# Side-chain changes in a nanobody directed at Vibrio pyridoxamine 5'-phosphate oxidase

## The starting design

The starting design is a 124-residue nanobody (VHH) that rests its CDR2 and CDR3 loops against a helical surface of pyridoxamine 5'-phosphate oxidase from Vibrio. The target sequence may represent just one domain of the protein. Nothing here was measured: all structures and binding effects are computational predictions.

Target sequence: MSFNLAELAAEEKNRIELDKQAAFLVWKLKQGKAGPEELTKYISSIRSADEQTWFEQCVEKYKRVMGVM

Starting nanobody sequence: QVQLVESGGGLVQAGGSLRLSCAASGRTFSTKTMGWFRQAPGKEREFVAAIIWIGGDTYYADSVKGRFTISRDNAKNTVYLQMNSLKPEDTAVYYCAATEFYAFGLIPELEYYWGQGTQVTVSS

Backbone model:
Amino acid sequence: MSFNLAELAAEEKNRIELDKQAAFLVWKLKQGKAGPEELTKYISSIRSADEQTWFEQCVEKYKRVMGVM
Amino acid sequence: QVQLVESGGGLVQAGGSLRLSCAASGRTFSTKTMGWFRQAPGKEREFVAAIIWIGGDTYYADSVKGRFTISRDNAKNTVYLQMNSLKPEDTAVYYCAATEFYAFGLIPELEYYWGQGTQVTVSS
Repeated sequence: MSFNLAELAAEEKNRIELDKQAAFLVWKLKQGKAGPEELTKYISSIRSADEQTWFEQCVEKYKRVMGVM
Repeated sequence: QVQLVESGGGLVQAGGSLRLSCAASGRTFSTKTMGWFRQAPGKEREFVAAIIWIGGDTYYADSVKGRFTISRDNAKNTVYLQMNSLKPEDTAVYYCAATEFYAFGLIPELEYYWGQGTQVTVSS
């Protein structure tokens, strides 16, 4: 069994980008600049189930950081 | 628990270059992003550049794109800011910062570890 290091790096970069997007979207929700539908739309654009779960975890993290909920 | 020490500031003529360094020590294992902010007299502190520790991706404020380059030396836990084509408008105290979040400089609610700051003065 061989590992594809380029694929592993790409997956990690995708997770980092999703984290940054979660931070930004939660911030917009807090400011009243976006509604919950923007989160739903972004989640639906994520094709990987693992990445969707990760994004949702990041959203919950940033809600706690920003005192949303 | 993270200590940051900046160096490399000083006086330089417009069009010149400086390289800032920021050495990190302490409990750095949870740090995900390091970077730089700057603050000119009478202005708010503003984001300059960030490097994501895993993978080494970088991003910049629009005002410095193409002139400044952030880089790192993992063995020394050190981040560098190469500043080229300096302008008087770049005059500021430059602060190294570290955070446990990837979203360095993107939202105001993040907590950072801060360095002491190093003065950069660009004369015309």

Residues are numbered sequentially along each chain, not by an antibody scheme. In CDR2, Ile52 lies against the target's Ile16, and Asp57 forms a salt bridge with the target's Lys13. In CDR3, Phe101 contacts target residues Lys61, Tyr62 and Val65, while Tyr102 covers the target's Ile16, Asp19 and Lys20. Further along the loop, Leu106 meets the target's Lys20, Ile107 its Ala23, Trp27 and Met66, and Pro108 its Trp27. Glu109 pairs with the target's Lys30 and touches its Met66.

Each trial alters the best nanobody so far, called the template, and is judged against it.

## Peripheral charges and the CDR3 loop

Trial 1 changes Asp57 to Arg and Glu109 to Phe, and predicted affinity is lower. Arg57 trades the salt bridge with the target's Lys13 for one with its Glu17. Phe109 still touches the target's Met66 but cannot pair with its Lys30. The net loss of a salt bridge may be the cost, although the two changes are not tested separately. The starting design remains the template.

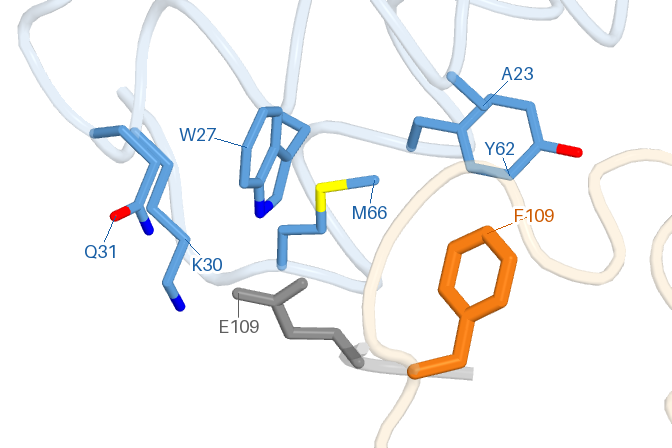
Glu109 to Phe near target residues Lys30 and Met66, with the old side chain in gray, the new one in orange and the target's residues in blue. The close-ups each come from a single predicted structure, whose polar contacts are dashed; only those that persist from model to model count as bonds in the text.

Trial 2, Ile107 to Leu, is predicted to boost binding. The pose shifts, and position 107 leaves the target's Ala23, Trp27 and Met66 for its Tyr62. Leu106 moves from the target's Lys20 to its Phe24 and Trp27, Glu111 reaches its Val65, and Glu109 loses both of its contacts. Moving a branch point by one carbon thus accompanies a broad rearrangement, and the benefit probably comes from seating both leucines against aromatic rings. This variant becomes the template.

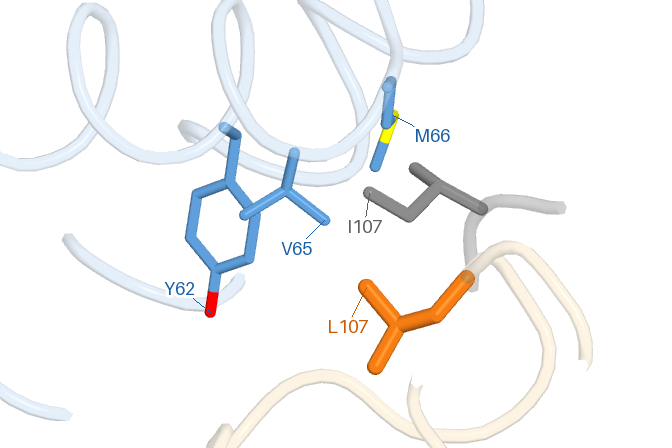
Ile107 to Leu beside target residues Tyr62, Val65 and Met66, with the old binder laid onto the new pose.

In trial 3, Leu106 to Ile, the nanobody is predicted to bind better. Whereas leucine touches the target's Phe24 and Trp27, isoleucine contacts its Ala23, Trp27 and Met66, the same trio that Ile107 covers in the starting design. This nonpolar patch appears to suit the shape of a β-branched side chain. Ile106 joins Leu107 in the template.

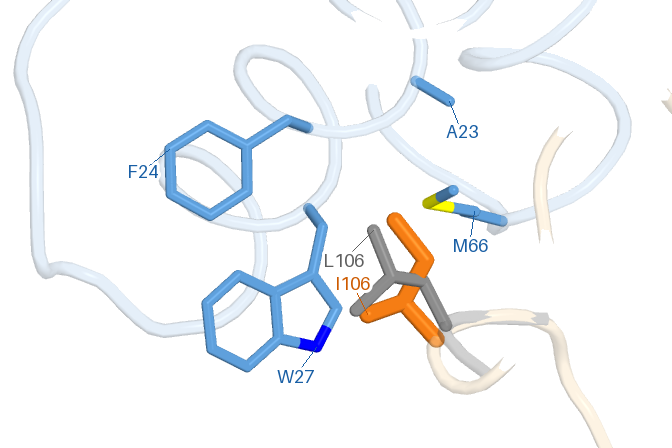
Ile106 in place of Leu106, among target residues Ala23, Phe24, Trp27 and Met66.

Trial 4 changes Ala103 to Arg and is predicted to be very harmful. The alanine sits against the target's Tyr62, but with arginine no reliable binding pose is found. A long, charged side chain plausibly cannot fit where a methyl group does, and the template keeps Ala103.

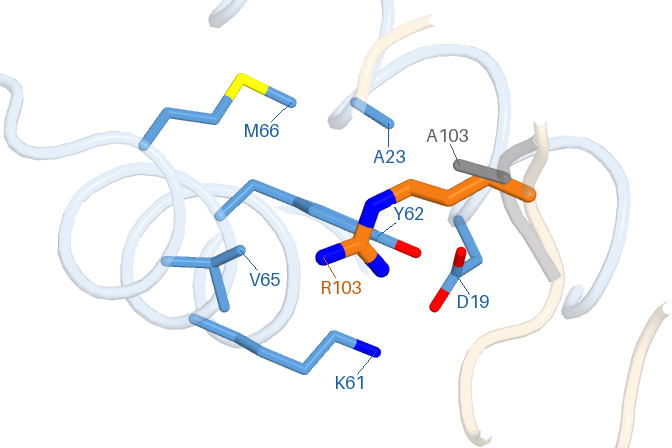
Ala103 to Arg near target residues Asp19, Ala23 and Tyr62, with the variant laid onto the earlier pose.

With Pro108 to Ser in trial 5, predicted affinity is far lower. Proline rests on the target's Val65 and Met66, whereas serine makes no consistent contact. The change removes nonpolar surface and frees a backbone that the ring had restrained, and either effect could matter. Pro108 stays.

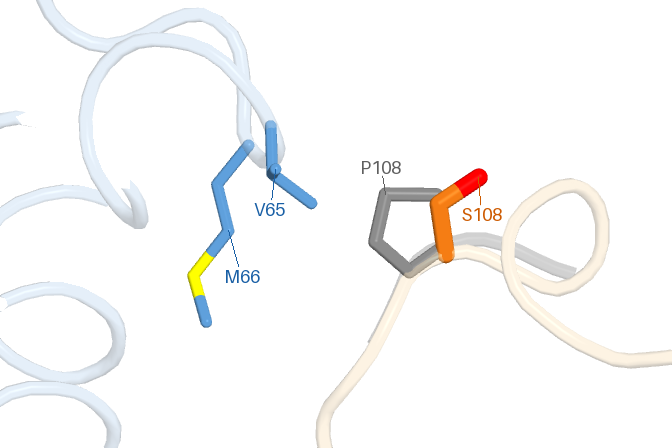
Pro108 to Ser, shown with target residues Val65 and Met66.

## CDR2 and the first half of CDR3

Trial 6, Ile52 to Leu, is predicted to be harmless, with no clear gain. In the template, Ile52 lies along the target's Lys20, while leucine only grazes its Ile16. The contact with the lysine therefore seems to contribute little. The template is unchanged.

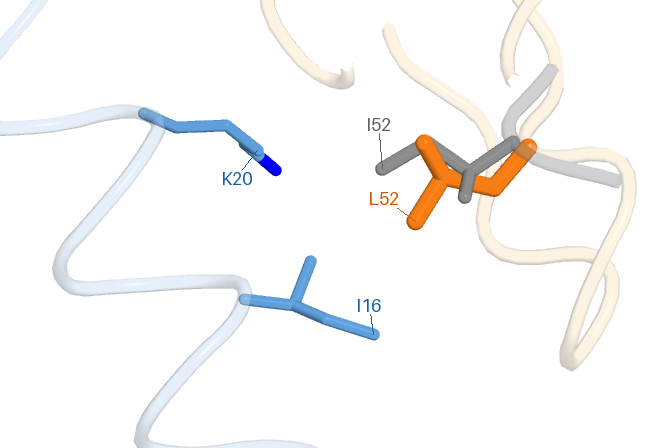
Ile52 to Leu, shown with target residues Ile16 and Lys20.

Trial 7 combines Phe101 to Trp with Ala103 to Trp, a pair predicted to diminish binding sharply. In the template, Phe101 spans the target's Lys61, Tyr62 and Val65, and Ala103 touches the same tyrosine. The variant has no dependable pose. Two indole rings may overcrowd this area, but neither can be blamed alone, and neither is kept.

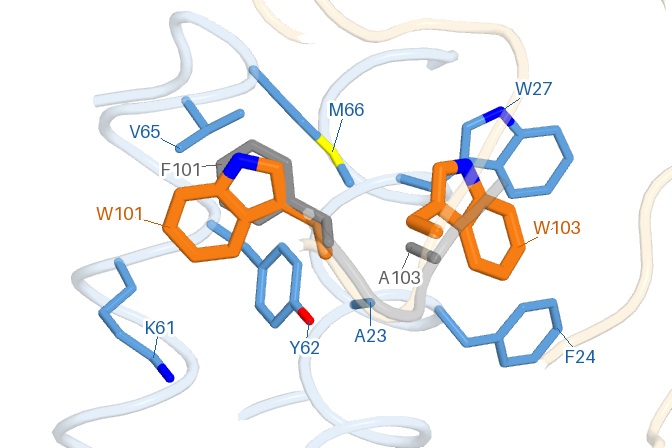
Phe101 to Trp and Ala103 to Trp, with target residues including Trp27, Lys61, Tyr62 and Val65.

In trial 8, Tyr59 to Val leaves predicted affinity about the same. Tyrosine both hydrogen-bonds to the target's Lys20 and lies against it, and the shorter valine does neither. As in trial 6, a contact with this lysine appears dispensable, perhaps because a flexible, charged side chain is equally well served by water. The template retains Tyr59.

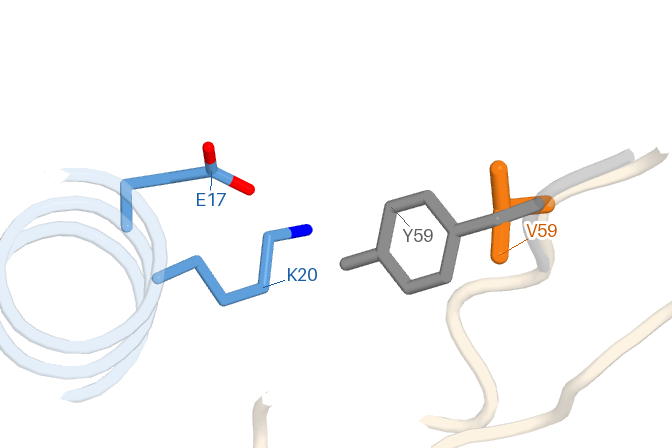
Tyr59 to Val near target residues Glu17 and Lys20.

Trial 9 makes two changes, Phe101 to Arg and Ile106 to Leu, and the variant is predicted to bind much worse. No credible pose remains to show what replaces the contacts of Phe101 with the target's Lys61, Tyr62 and Val65, or of Ile106 with its Ala23, Trp27 and Met66. Leu106 supports a pose in trial 2, so suspicion falls mainly on Arg101, which would put positive charge near the target's Lys61. Both changes are discarded.

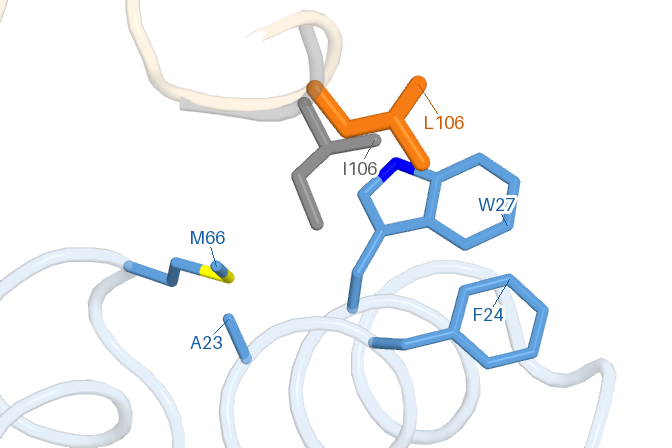
Ile106 to Leu among target residues Ala23, Phe24, Trp27 and Met66, with the variant laid onto the earlier pose.

## CDR3 positions 102 and 108

Trial 10, Asp57 to Ser with Tyr102 to His, is predicted to be harmful. In the template, Asp57 lies near the like charge of the target's Glu17; serine removes that pairing and just brushes the target's Lys13. His102 preserves the tyrosine's contacts with the target's Ile16 and Asp19 and adds a hydrogen bond to the latter. The binder's Ile52 and Ile54 also reach the target's Ile16. These apparently favorable contacts do not explain the outcome, and the template stands.

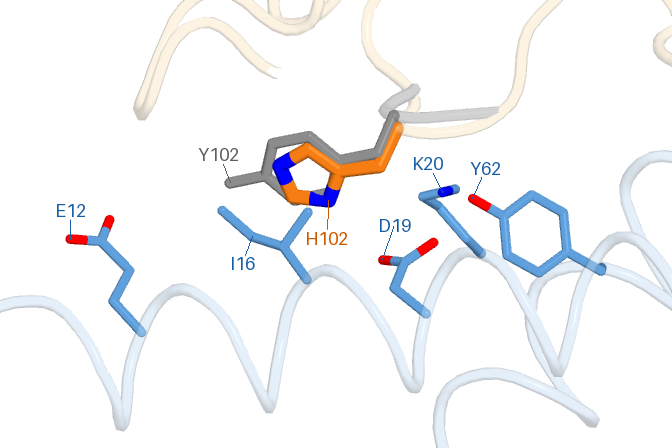
Tyr102 to His beside target residues Ile16, Asp19 and Lys20.

For trial 11, Pro108 to Glu, predicted affinity is much lower. Glutamate forms a salt bridge with the target's Lys30, and the binder's Asp57 is no longer close to the target's Glu17. However, the proline's contacts with the target's Val65 and Met66 are gone. Better charge pairing seems unable to make up for the ring's packing or rigidity, so Pro108 is retained.

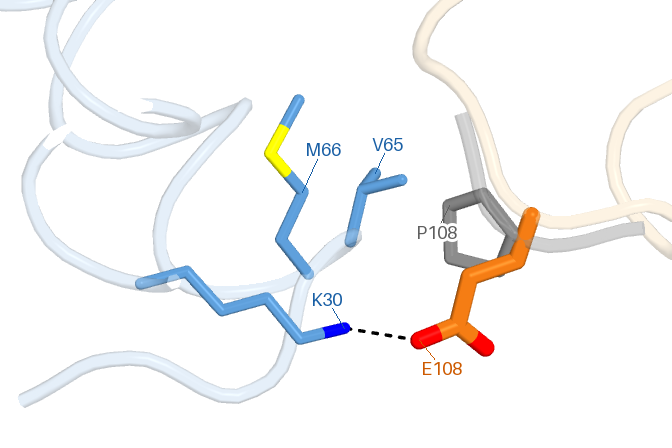
Pro108 to Glu, shown with target residues Lys30, Val65 and Met66.

Trial 12 changes Tyr102 to Leu, which is predicted to diminish binding. Leucine touches the target's Ile16 and Asp19 just as tyrosine does, and the binder's Ala103 gains a backbone hydrogen bond to the target's Tyr62. The contacts alone do not account for the loss, although a broad, flat ring may cover this surface more fully. Tyr102 stays.

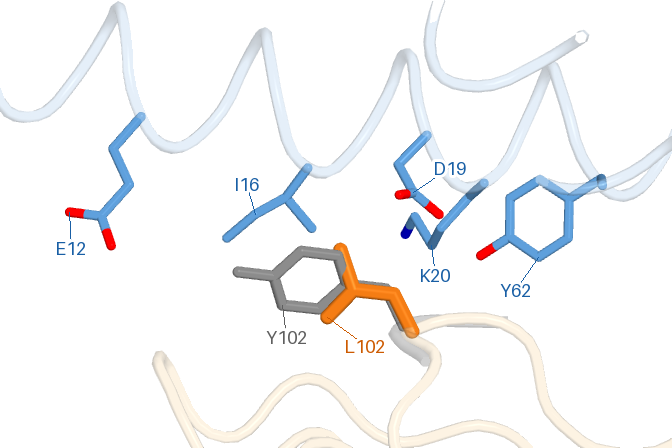
Tyr102 to Leu beside target residues Ile16, Asp19 and Tyr62.

Trial 13, Tyr102 to Pro, is predicted to be severely harmful. The tyrosine's packing against the target's Ile16 and Asp19 gives way to a complex with no well-defined pose. Proline has little reach and lacks a backbone NH, so it may both uncover the surface and distort CDR3. It is not adopted.

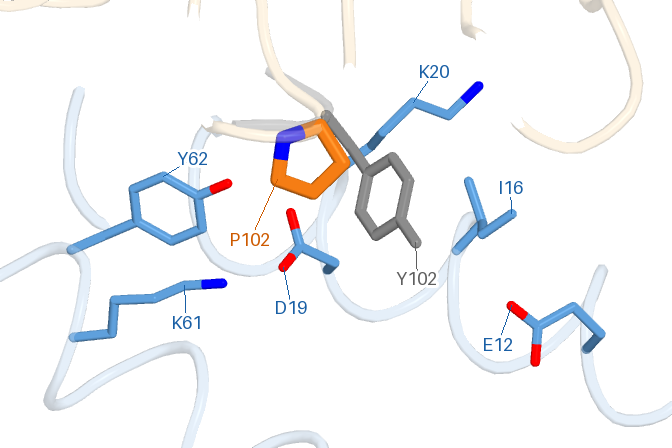
Tyr102 to Pro near target residues Ile16, Asp19 and Lys20, with the variant laid onto the earlier pose.

In trial 14, Tyr102 to Glu, the nanobody is predicted to bind far worse. Again no trustworthy pose emerges. If placed like the tyrosine, glutamate would bring a negative charge up to the target's Asp19 and its nonpolar Ile16, a likely mismatch with both. The template keeps Tyr102.

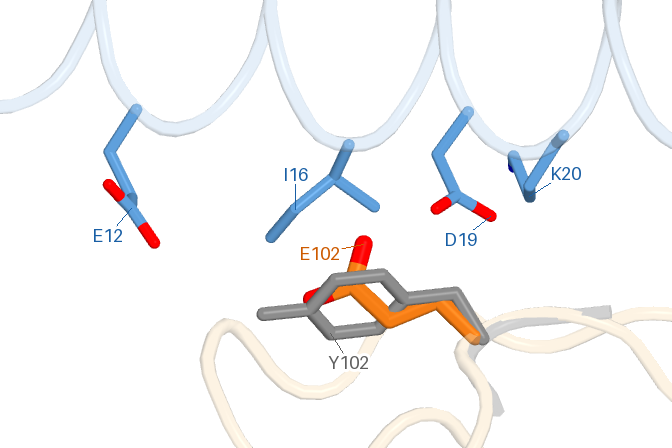
Tyr102 to Glu near target residues Glu12, Ile16 and Asp19, with the variant laid onto the earlier pose.

## The two loops across the helical face

Trial 15 pairs Asp57 to Asn with Leu107 to Lys, and predicted affinity falls steeply. Asparagine would remove the like charge near the target's Glu17, while lysine would put a charge where leucine meets the target's Tyr62. The variant cannot be placed with confidence. Disrupted nonpolar packing at position 107 is a plausible cause, though it is not isolated here. Neither change is carried forward.

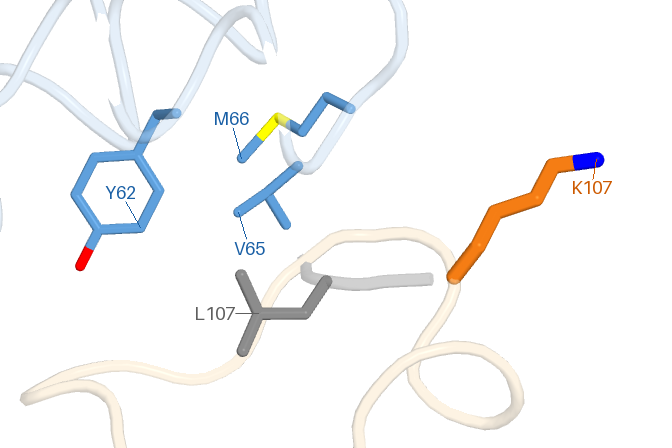
Leu107 to Lys near target residues Tyr62, Val65 and Met66, with the variant laid onto the earlier pose.

Trial 16 pairs Gly55 to Ile with Tyr59 to Gln, and is predicted to be helpful. Glycine makes no lasting contact, whereas Ile55 lies against the target's Ile16, and the neighboring Ile54 now meets the target's Glu12 and Ile16. Gln59 gives up the tyrosine's hydrogen bond and packing with the target's Lys20. Since losing those contacts makes little difference in trial 8, the new nonpolar cluster is the likelier source of the gain, but the changes are not separated. Both enter the template.

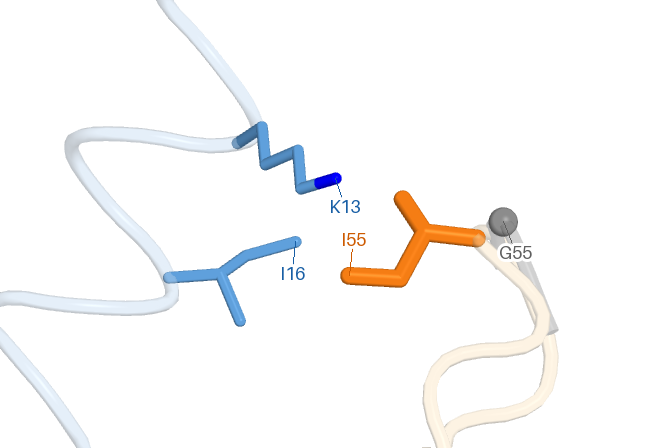
Gly55 to Ile, shown with target residues Lys13 and Ile16.

Trial 17, Ile54 to Val with Pro108 to Leu, is predicted to diminish binding greatly. The shorter Val54 still touches the target's Glu12 but no longer its Ile16, and the binder's Ile52 loses the target's Lys20. Leu108, although nonpolar, fails to take over the proline's contacts with the target's Val65 and Met66. Both loops lose packing, so the cost cannot be assigned to one. The template is unchanged.

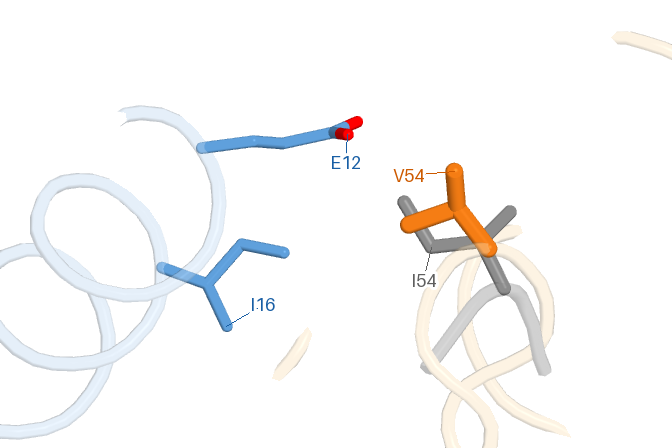
Ile54 to Val, shown with target residues Glu12 and Ile16.

Trial 18 applies Pro108 to Ser to the present template, and the variant is predicted to bind worse. Serine again leaves the target's Val65 and Met66 without settling elsewhere, and the binder's Ile54 loses the target's Glu12. The penalty is smaller than in trial 5, possibly because the added CDR2 packing cushions it. Pro108 remains.

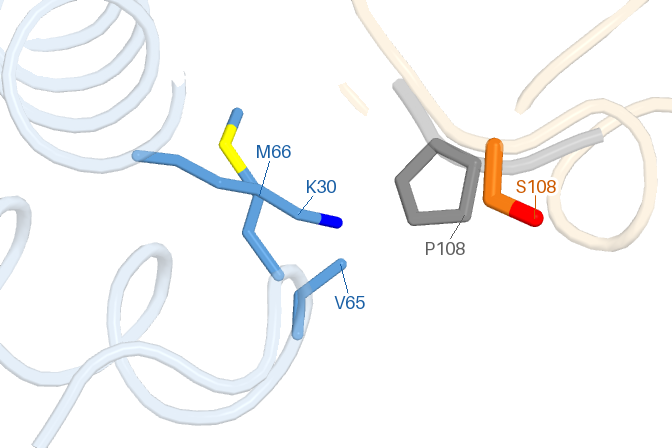
Pro108 to Ser near target residues Lys30, Val65 and Met66.

With Ile54 to Leu and Ala103 to Tyr in trial 19, predicted affinity is far lower. Leu54 only skims the target's Glu12 and Ile16, both of which isoleucine packs against. Tyr103 contacts the target's Lys20, Ala23 and Phe24 instead of its Tyr62, and the binder's Pro108 loses the target's Met66. The larger ring may push CDR3 out of place, in keeping with trials 4 and 7, though the looser CDR2 packing could also contribute. Neither change is kept.

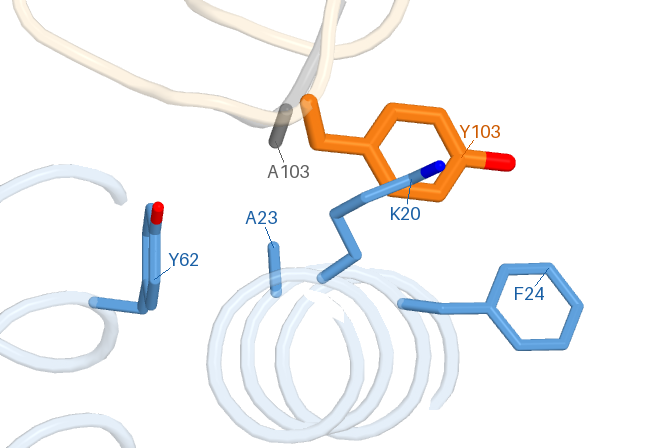
Ala103 to Tyr among target residues Lys20, Ala23, Phe24 and Tyr62.

## The resulting interface

The best design overall is the template from trial 16, which carries Gly55 to Ile, Tyr59 to Gln, Leu106 to Ile and Ile107 to Leu. It is predicted to bind far better than the starting design, and its interface is modelled with confidence.

Final nanobody sequence: QVQLVESGGGLVQAGGSLRLSCAASGRTFSTKTMGWFRQAPGKEREFVAAIIWIIGDTQYADSVKGRFTISRDNAKNTVYLQMNSLKPEDTAVYYCAATEFYAFGILPELEYYWGQGTQVTVSS

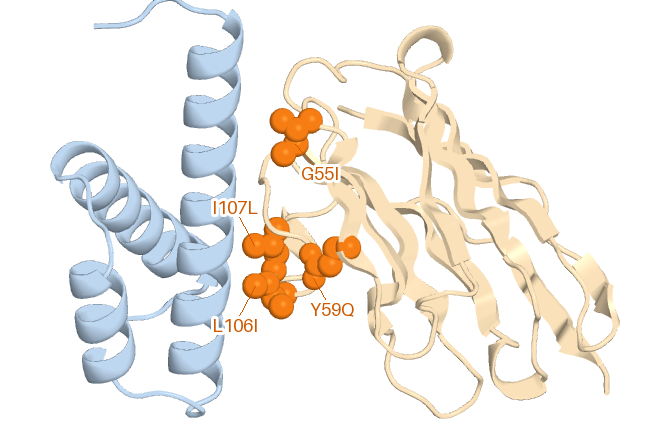
The whole final complex, with the target in pale blue, the binder in pale orange and the side chains that differ from the start as orange spheres.

The predictions favor close, largely nonpolar packing on two areas of this target. The first comprises the target's Ala23, Trp27, Tyr62, Val65 and Met66, and is covered by CDR3. Here the binder does best with isoleucine at 106, leucine at 107, proline at 108 and a small alanine at 103. Phe101 is also retained, although its replacements are tried only alongside other changes, and Glu111 adds a contact with the target's Val65.

The second area centers on the target's Ile16. The predictions favor tyrosine at binder position 102, where it also covers the target's Asp19, and the design with isoleucines at both 54 and 55. Binder positions 52 and 59, near the target's Lys20, are more tolerant. Asp57 forms a salt bridge with the target's Lys13 in the final design, but its own contribution is never isolated.

The predictions argue against enlarging binder residue 103, replacing Pro108 or Tyr102, and placing charged side chains in the packed part of CDR3. In these trials, a new salt bridge or hydrogen bond does not make up for losing a side chain that already fits.